The starting design is an 85-residue minibinder that lays two helices across a mostly helical face of its target, a DUF2769 domain-containing protein from Methanobacteriaceae. Nothing here has been tested in the lab: all structures and effects on binding are computed.

Target sequence: MDQFELALEKMSEMSEEQLKQLIDMEKEKICICRTCPTYNQCMTENNEALFCILGSNCEVDQVECICSQCPAHTNFEMKHESYCKDGSEKEQRLKDYK

Starting design: GSEEEERKRRELKEFIKVLLEPMAYKDGPGLSEEVWEAEAREYARMLVRLLAKMLGLPFSEEEVEEETEAAVRAVKEIRRRYRQQ

Backbone model:
């Protein structure tokens, strides 16, 4: 079990309120998505971030991807290279196993 | 019992490490080491409180601060090693 799978397991044990609080903290303290050249106005208006966990509901015109430099990417042993366009790490792992 | 509480305390410490460790790699404009440490401490404290509540551990304020400072010390060391590469 890698660090991403461990984190998902613990998150699944959280209440909806606890999970929201954790996600908000991660967006504020760890996430670098808002500094990415690809980050756009739709994402700002919807307060989107943490694409590696949450994915994006906005149209994405990729300019430059910095996900490989993200502290969360490194620490959670994430296996994919981008997330705002390609979906969350969990979604991409599910596709890999089909 | 005390074995169950001890297990929960170990789980809390492990999860704090997982969630806080990314701070070691955080850089950016205006992020002096002084500002970084303050942010890491604030995040660590929030994590300790959240996880203690999730695991049903009745931490006093003193215990919150003790765990927070231990977590900050650990992530500072990881950052120091990383920045020396």
């Amino acid at each position: 079990m890698d660090q991403f799978e461990l984190a998902l397991e613990k998150m699944s044990e959280m209440s909806e309120e606890q999970l929201k609080q954790l996600i908000d903290m991660e967006k504020e303290k760890i996430c670098i998505c808002r500094t990415c050249p690809t980050y756009n106005q739709c994402m700002t208006e919807n307060n989107e971030a943490l694409f590696c966990i949450l994915g994006s509901n906005c149209e994405v015109d990729q300019v430059e991807c910095i996900c490989s430099q993200c502290p969360a990417h490194t620490n959670f042993e994430m296996k994919h290279e981008s997330y705002c366009k390609d979906g969350s790490e969990k979604e991409q792992r599910l596709k890999d196993y089909k | 019992g005390s074995e169950e509480e001890e297990r929960k305390r170990r789980e809390l410490k492990e999860f704090i490490k997982v969630l806080l460790e990314p701070m070691a790699y955080k850089d950016g404009p205006g992020l002096s080491e002084e500002v970084w440490e303050a942010e890491a401490r604030e995040y660590a404290r929030m994590l300790v409180r959240l996880l203690a509540k999730m695991l049903g551990l009745p931490f006093s304020e003193e215990e919150v601060e003790e765990e927070t400072e231990a977590a900050v010390r650990a992530v500072k060391e990881i950052r120091r090693r990383y920045r020396q590469q």

On the binder's first helix, F15, V18 and L19 meet target K10, L6 and L22 respectively, while E21, P22, M23 and Y25 gather around target I30, P71 and N75. On the second, E42, Y43, M46, L50 and M54 follow the target from I30 back to M14. Each step makes one binder mutation in the parent sequence, meaning the best design so far.

## Step 1: M54→L

What does M54→L, in the binder's second helix, do?

Result: Computed binding goes down sharply, and M54 stays. The methionine rests against target M14 and Q18. Leucine is also hydrophobic, but it is shorter and branched, so it may fit there less well. The variant cannot be placed reliably on the target, which leaves that explanation uncertain.

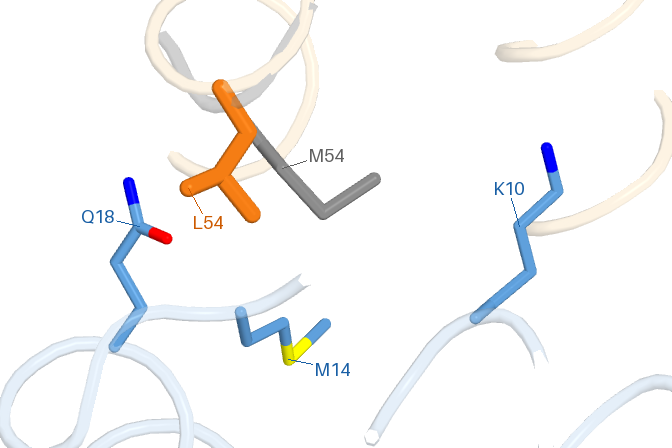
M54→L is laid onto the parent's pose near target K10, M14 and Q18, with the old side chain gray, the new one orange and target residues blue. Each close-up shows one of several predicted models, with close polar atoms joined by dashes; the description keeps to bonds found in a majority of the models.

## Step 2: E21→G

What happens when E21→G removes a side chain from the first helix?

Result: The mutation is predicted to boost binding greatly, and it enters the parent sequence. The glutamate lies against target N75, which glycine only grazes. Next door, binder P22 gains contact with target A72, while binder E42 loses its packing against target K29. Removing a charged side chain may let this part of the helix settle more snugly.

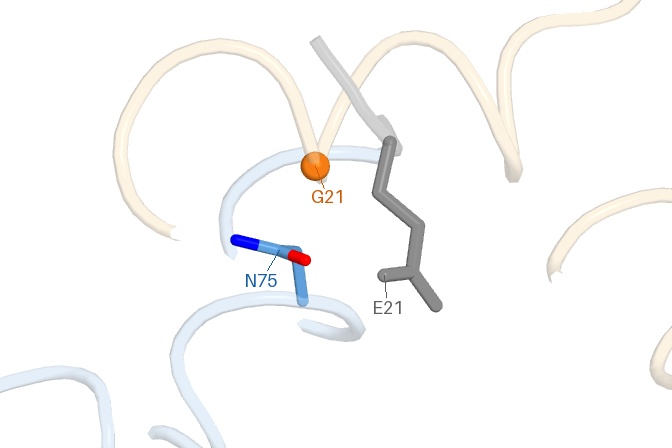
E21→G is shown beside target N75.

## Step 3: L51→F

How does the second helix take an aromatic ring, with L51→F?

Result: The change is expected to help and is carried forward. Leucine hardly reaches target M14, whereas phenylalanine sits against it. The larger ring probably fills spare room, and aromatic rings generally pair well with methionine.

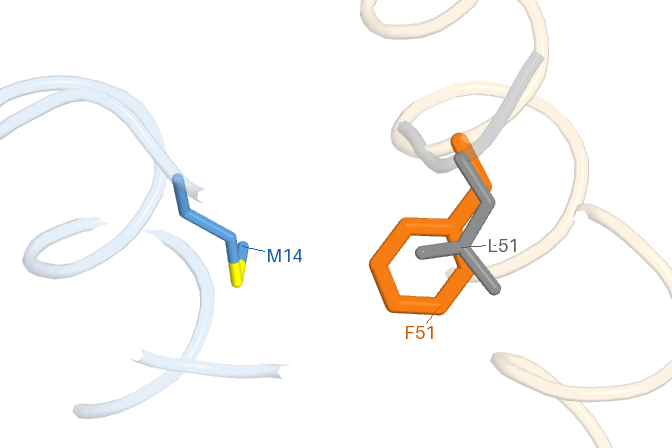
L51→F is shown with target M14.

## Step 4: L19→F

What about the same exchange in the first helix, L19→F?

Result: Computed binding goes up, and F19 joins the parent sequence. Leucine contacts target L22; phenylalanine keeps that contact and also reaches target A7, K10, M11 and E26. Binder F15, Y43 and M46 gain packing against target M14, E26 and K29 respectively, although binder L50 leaves target Q18. The ring seems to fill a space between target helices that leucine only partly occupies.

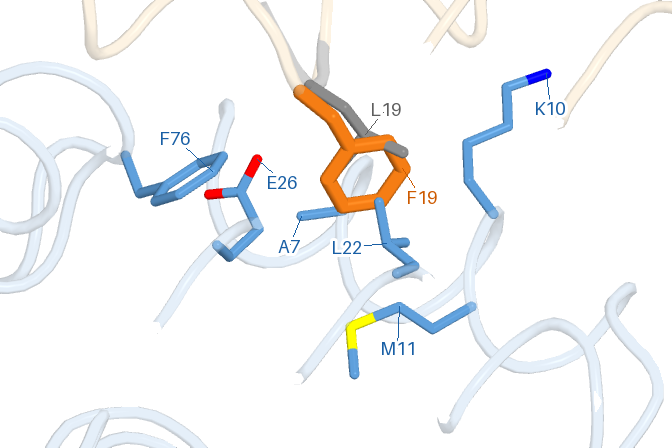
L19→F appears among target A7, K10, M11, L22, E26 and F76.

## Step 5: E42→Q

Does it matter if E42→Q takes a charge off the second helix?

Result: The mutation is predicted to be harmless but no improvement, so E42 remains. The glutamate's salt bridge with target K29 becomes a hydrogen bond from glutamine. A neutral polar partner apparently serves this lysine about as well as a charged one.

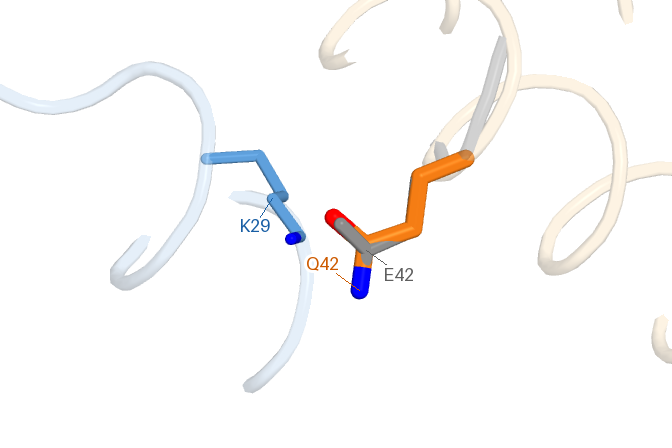
E42→Q is shown next to target K29.

## Step 6: P22→Y

How does the design fare with P22→Y in the first helix?

Result: It scores far below the parent sequence, which keeps P22. Proline nestles among target I30, P71, A72, N75 and F76. Tyrosine reaches target K29 and hydrogen bonds to its backbone, but gives up A72 and F76. Binder M23 also loses target I30, and binder Y43 loses its packing and hydrogen bond with target E26. The large ring likely does not fit the proline's niche and disturbs its neighbors.

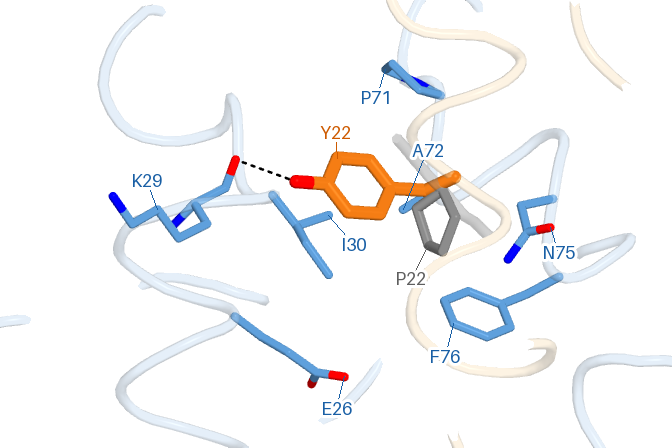
P22→Y is drawn with target E26, K29, I30, P71, A72, N75 and F76.

## Step 7: F15→Y

What comes of adding a hydroxyl to the first helix with F15→Y?

Result: Computed binding holds about level, and F15 is retained. Both rings lie against target K10 and M14. Tyrosine adds a hydrogen bond to target E13, while binder F51 loses touch with target L22. The new bond may offer little because both partners could otherwise bond to water.

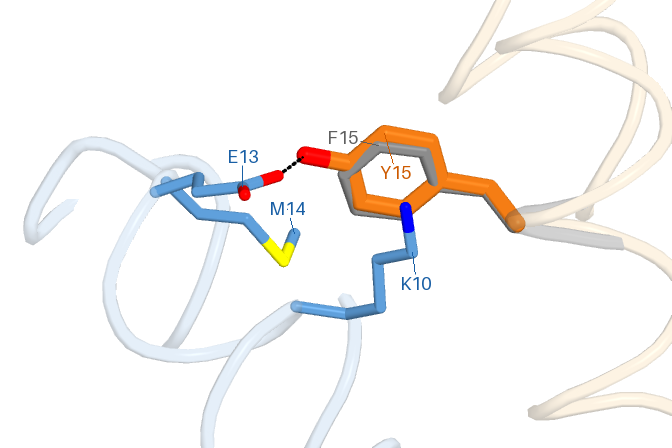
F15→Y is shown with target K10, E13 and M14.

## Step 8: E14→Q

What is the effect of E14→Q, an acid-to-amide swap in the first helix?

Result: It is expected to neither help nor hurt, so E14 stays. Glutamate forms a salt bridge with target K10, whereas glutamine simply leans against that lysine. As at binder position 42, the charge pair appears to add little.

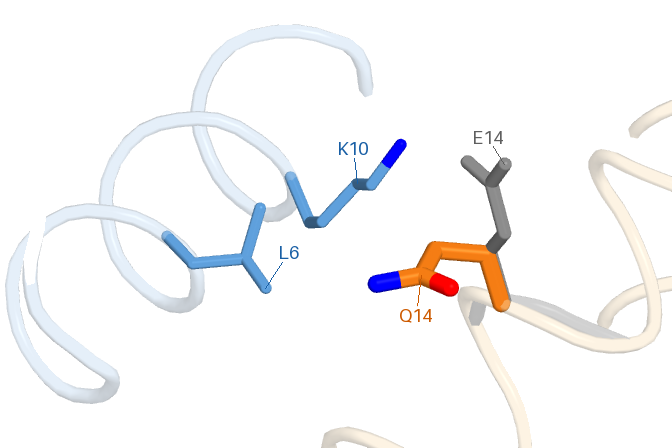
E14→Q appears near target L6 and K10.

## Step 9: F19→M

How does a flexible chain compare with the first-helix ring, in F19→M?

Result: Methionine is predicted to diminish binding, and the parent sequence keeps F19. It still touches target A7, M11 and L22, but not K10 or E26. Binder M46 also loses target K29, and binder F51 loses target L22. Hydrophobic character alone seems insufficient here, as the broad ring outranks both leucine and methionine.

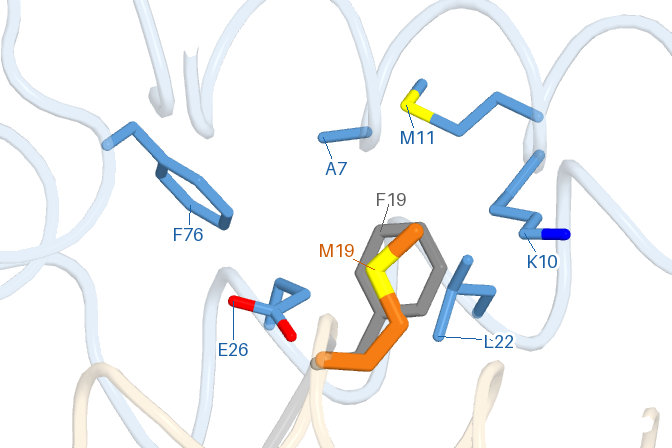
F19→M is drawn among target A7, K10, M11, L22, E26 and F76.

## Step 10: Y43→F

What follows when Y43→F removes a hydroxyl from the second helix?

Result: The variant scores about even with the parent sequence and is not adopted. Phenylalanine keeps the tyrosine's contacts with target M25, K29 and I30, but loses both the hydrogen bond and the packing with target E26. Nearby, binder F19, M46 and L47 lose some contact and binder E42 gains some. The hydrogen bond therefore looks dispensable.

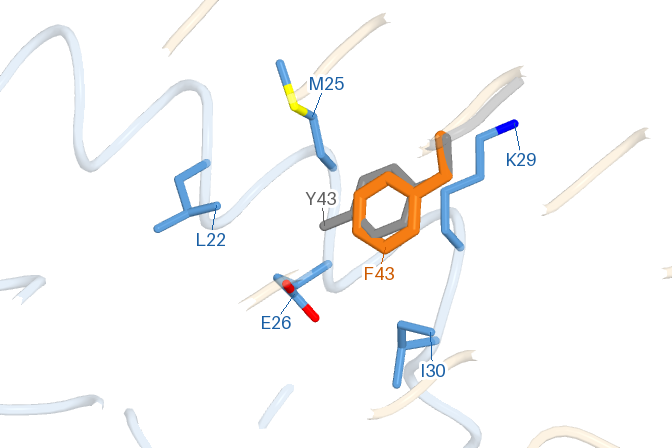
Y43→F is shown with target L22, M25, E26, K29 and I30.

## Step 11: K26→F

What does K26→F do in the loop after the first helix?

Result: Predicted binding is essentially unchanged, and K26 remains. Lysine hydrogen bonds to the backbone of target K29 and touches target P71. Phenylalanine drops that bond and lies against target I30, I32 and P71. The added nonpolar contact may roughly repay the lost polar one.

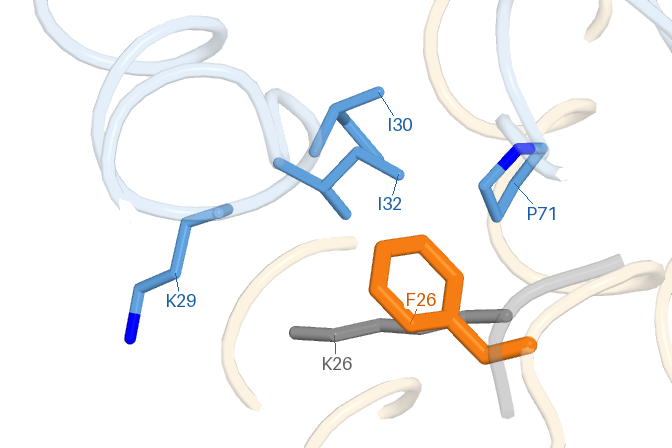
K26→F appears beside target K29, I30, I32 and P71.

## Step 12: Y25→F

Does Y25→F, at the end of the first helix, make a difference?

Result: It is predicted to be neutral, so the parent sequence keeps Y25. Either ring rests on target P71, T74 and N75, suggesting that the hydroxyl contributes little to this contact.

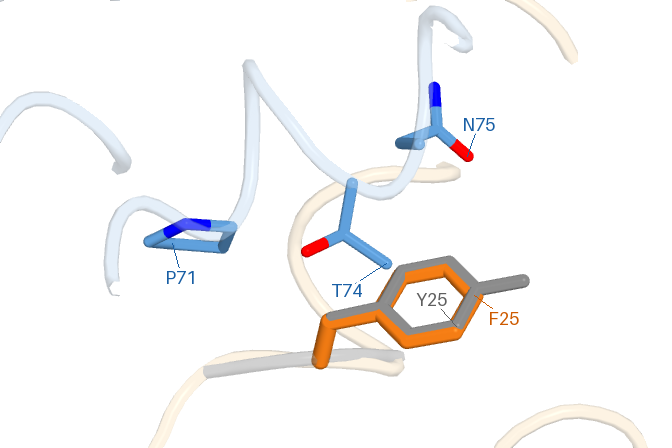
Y25→F is drawn with target P71, T74 and N75.

## Step 13: E11→D

What if E11→D shortens an acidic side chain in the first helix?

Result: Computed binding stays about the same, and E11 is kept. The glutamate sits near target E13, another negative charge, while aspartate makes no consistent contact with the target. Any repulsion relieved is probably weak, perhaps because water screens it.

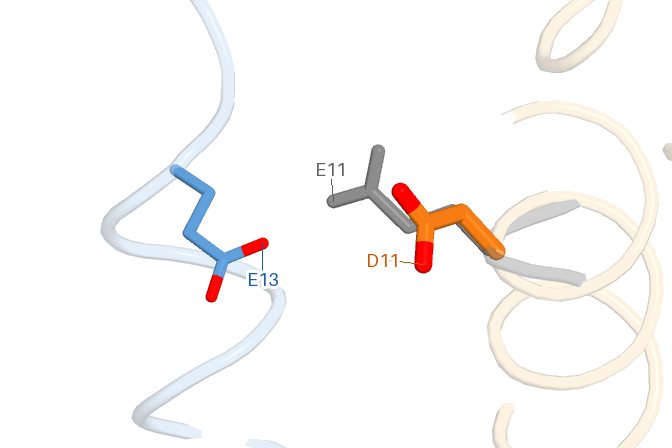
E11→D is shown near target E13.

## Step 14: L47→R

How does a positive charge in the second helix, L47→R, play out?

Result: It is expected to hurt badly, and L47 stays. Both side chains touch target M25, and arginine adds a salt bridge to target E26. However, binder F19 and Y43 lose their packing against that glutamate, and binder P22 loses target A72. A long, charged side chain among hydrophobic neighbors plausibly costs more than its salt bridge returns.

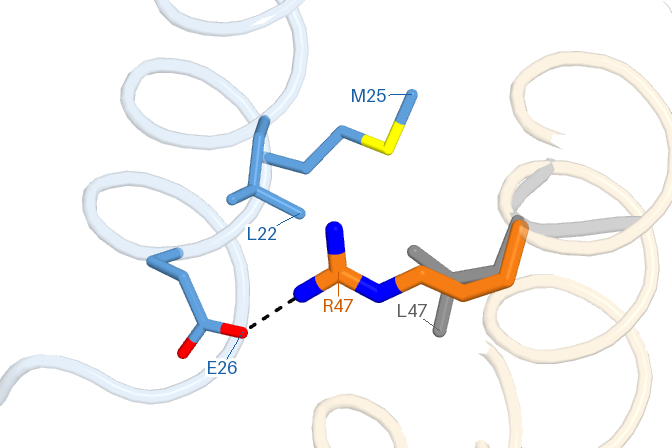
L47→R appears with target L22, M25 and E26.

## Step 15: F19→D

What happens with a small acid in the first helix, F19→D?

Result: The mutation is predicted to be very harmful and is dropped. Aspartate forms a salt bridge with target K10 and touches target F76, but abandons the ring's contacts with target A7, M11 and L22 and sits near the like charge of target E26. Binder E14 loses its own bridge to K10, binder F15 loses target M14, and binder V18 shifts from target L6 toward Q3, N75 and F76. The likely cause is an underfilled hydrophobic site, compounded by charge repulsion.

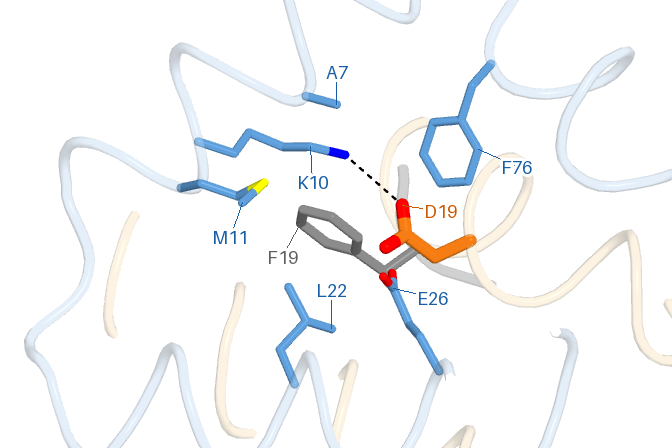
F19→D is shown among target A7, K10, M11, L22, E26 and F76.

## Step 16: Y43→L

How does Y43→L, which removes a ring from the second helix, compare?

Result: It scores roughly level with the parent sequence, so Y43 remains. Leucine holds on to target K29 and I30 but not M25 or E26. Binder E42 and L50 gain packing against target K29 and Q18, while binder L47 and F51 lose target M25 and L22, respectively. Since tyrosine, phenylalanine and leucine fare alike, nonpolar contact with target K29 and I30 may be enough here.

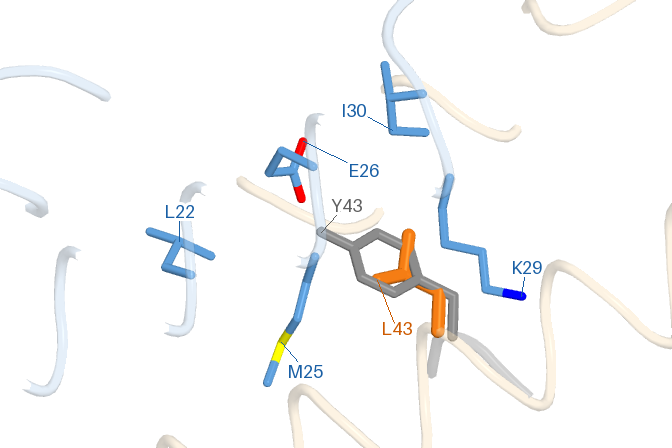
Y43→L is drawn with target L22, M25, E26, K29 and I30.

## Which design ranks highest?

The best design carries E21→G/L51→F/L19→F. Its computed binding is far above that of the start, and its interface is predicted with confidence.

Final design: GSEEEERKRRELKEFIKVFLGPMAYKDGPGLSEEVWEAEAREYARMLVRLFAKMLGLPFSEEEVEEETEAAVRAVKEIRRRYRQQ

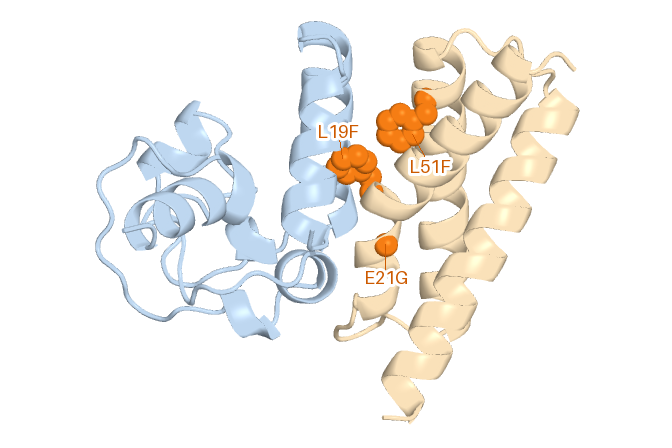
The whole final complex shows the target in pale blue and the binder in pale orange, with orange spheres marking the side chains that differ from the start.

## What does this target want from a binder?

The predictions favor a closely fitted, largely hydrophobic face spread over two helices. On the first, they favor a broad aromatic ring at binder position 19, against target A7, M11 and L22, and a compact proline at 22, among target I30, P71, A72 and F76. Glycine is preferred to glutamate at 21. On the second helix, they favor leucine over arginine at 47 beside target M25, with phenylalanine at 51 and methionine at 54 covering target M14.

Binder positions 11, 14, 15, 25, 26, 42 and 43 tolerate the substitutions tried, and individual hydrogen bonds and salt bridges there appear to count for little. The predictions argue against aspartate at 19 or arginine at 47, even though each finds an opposite charge to pair with. They also disfavor tyrosine's bulk at 22, leucine or methionine at 19, and leucine at 51 or 54, which suggests that side-chain shape matters here along with hydrophobic character.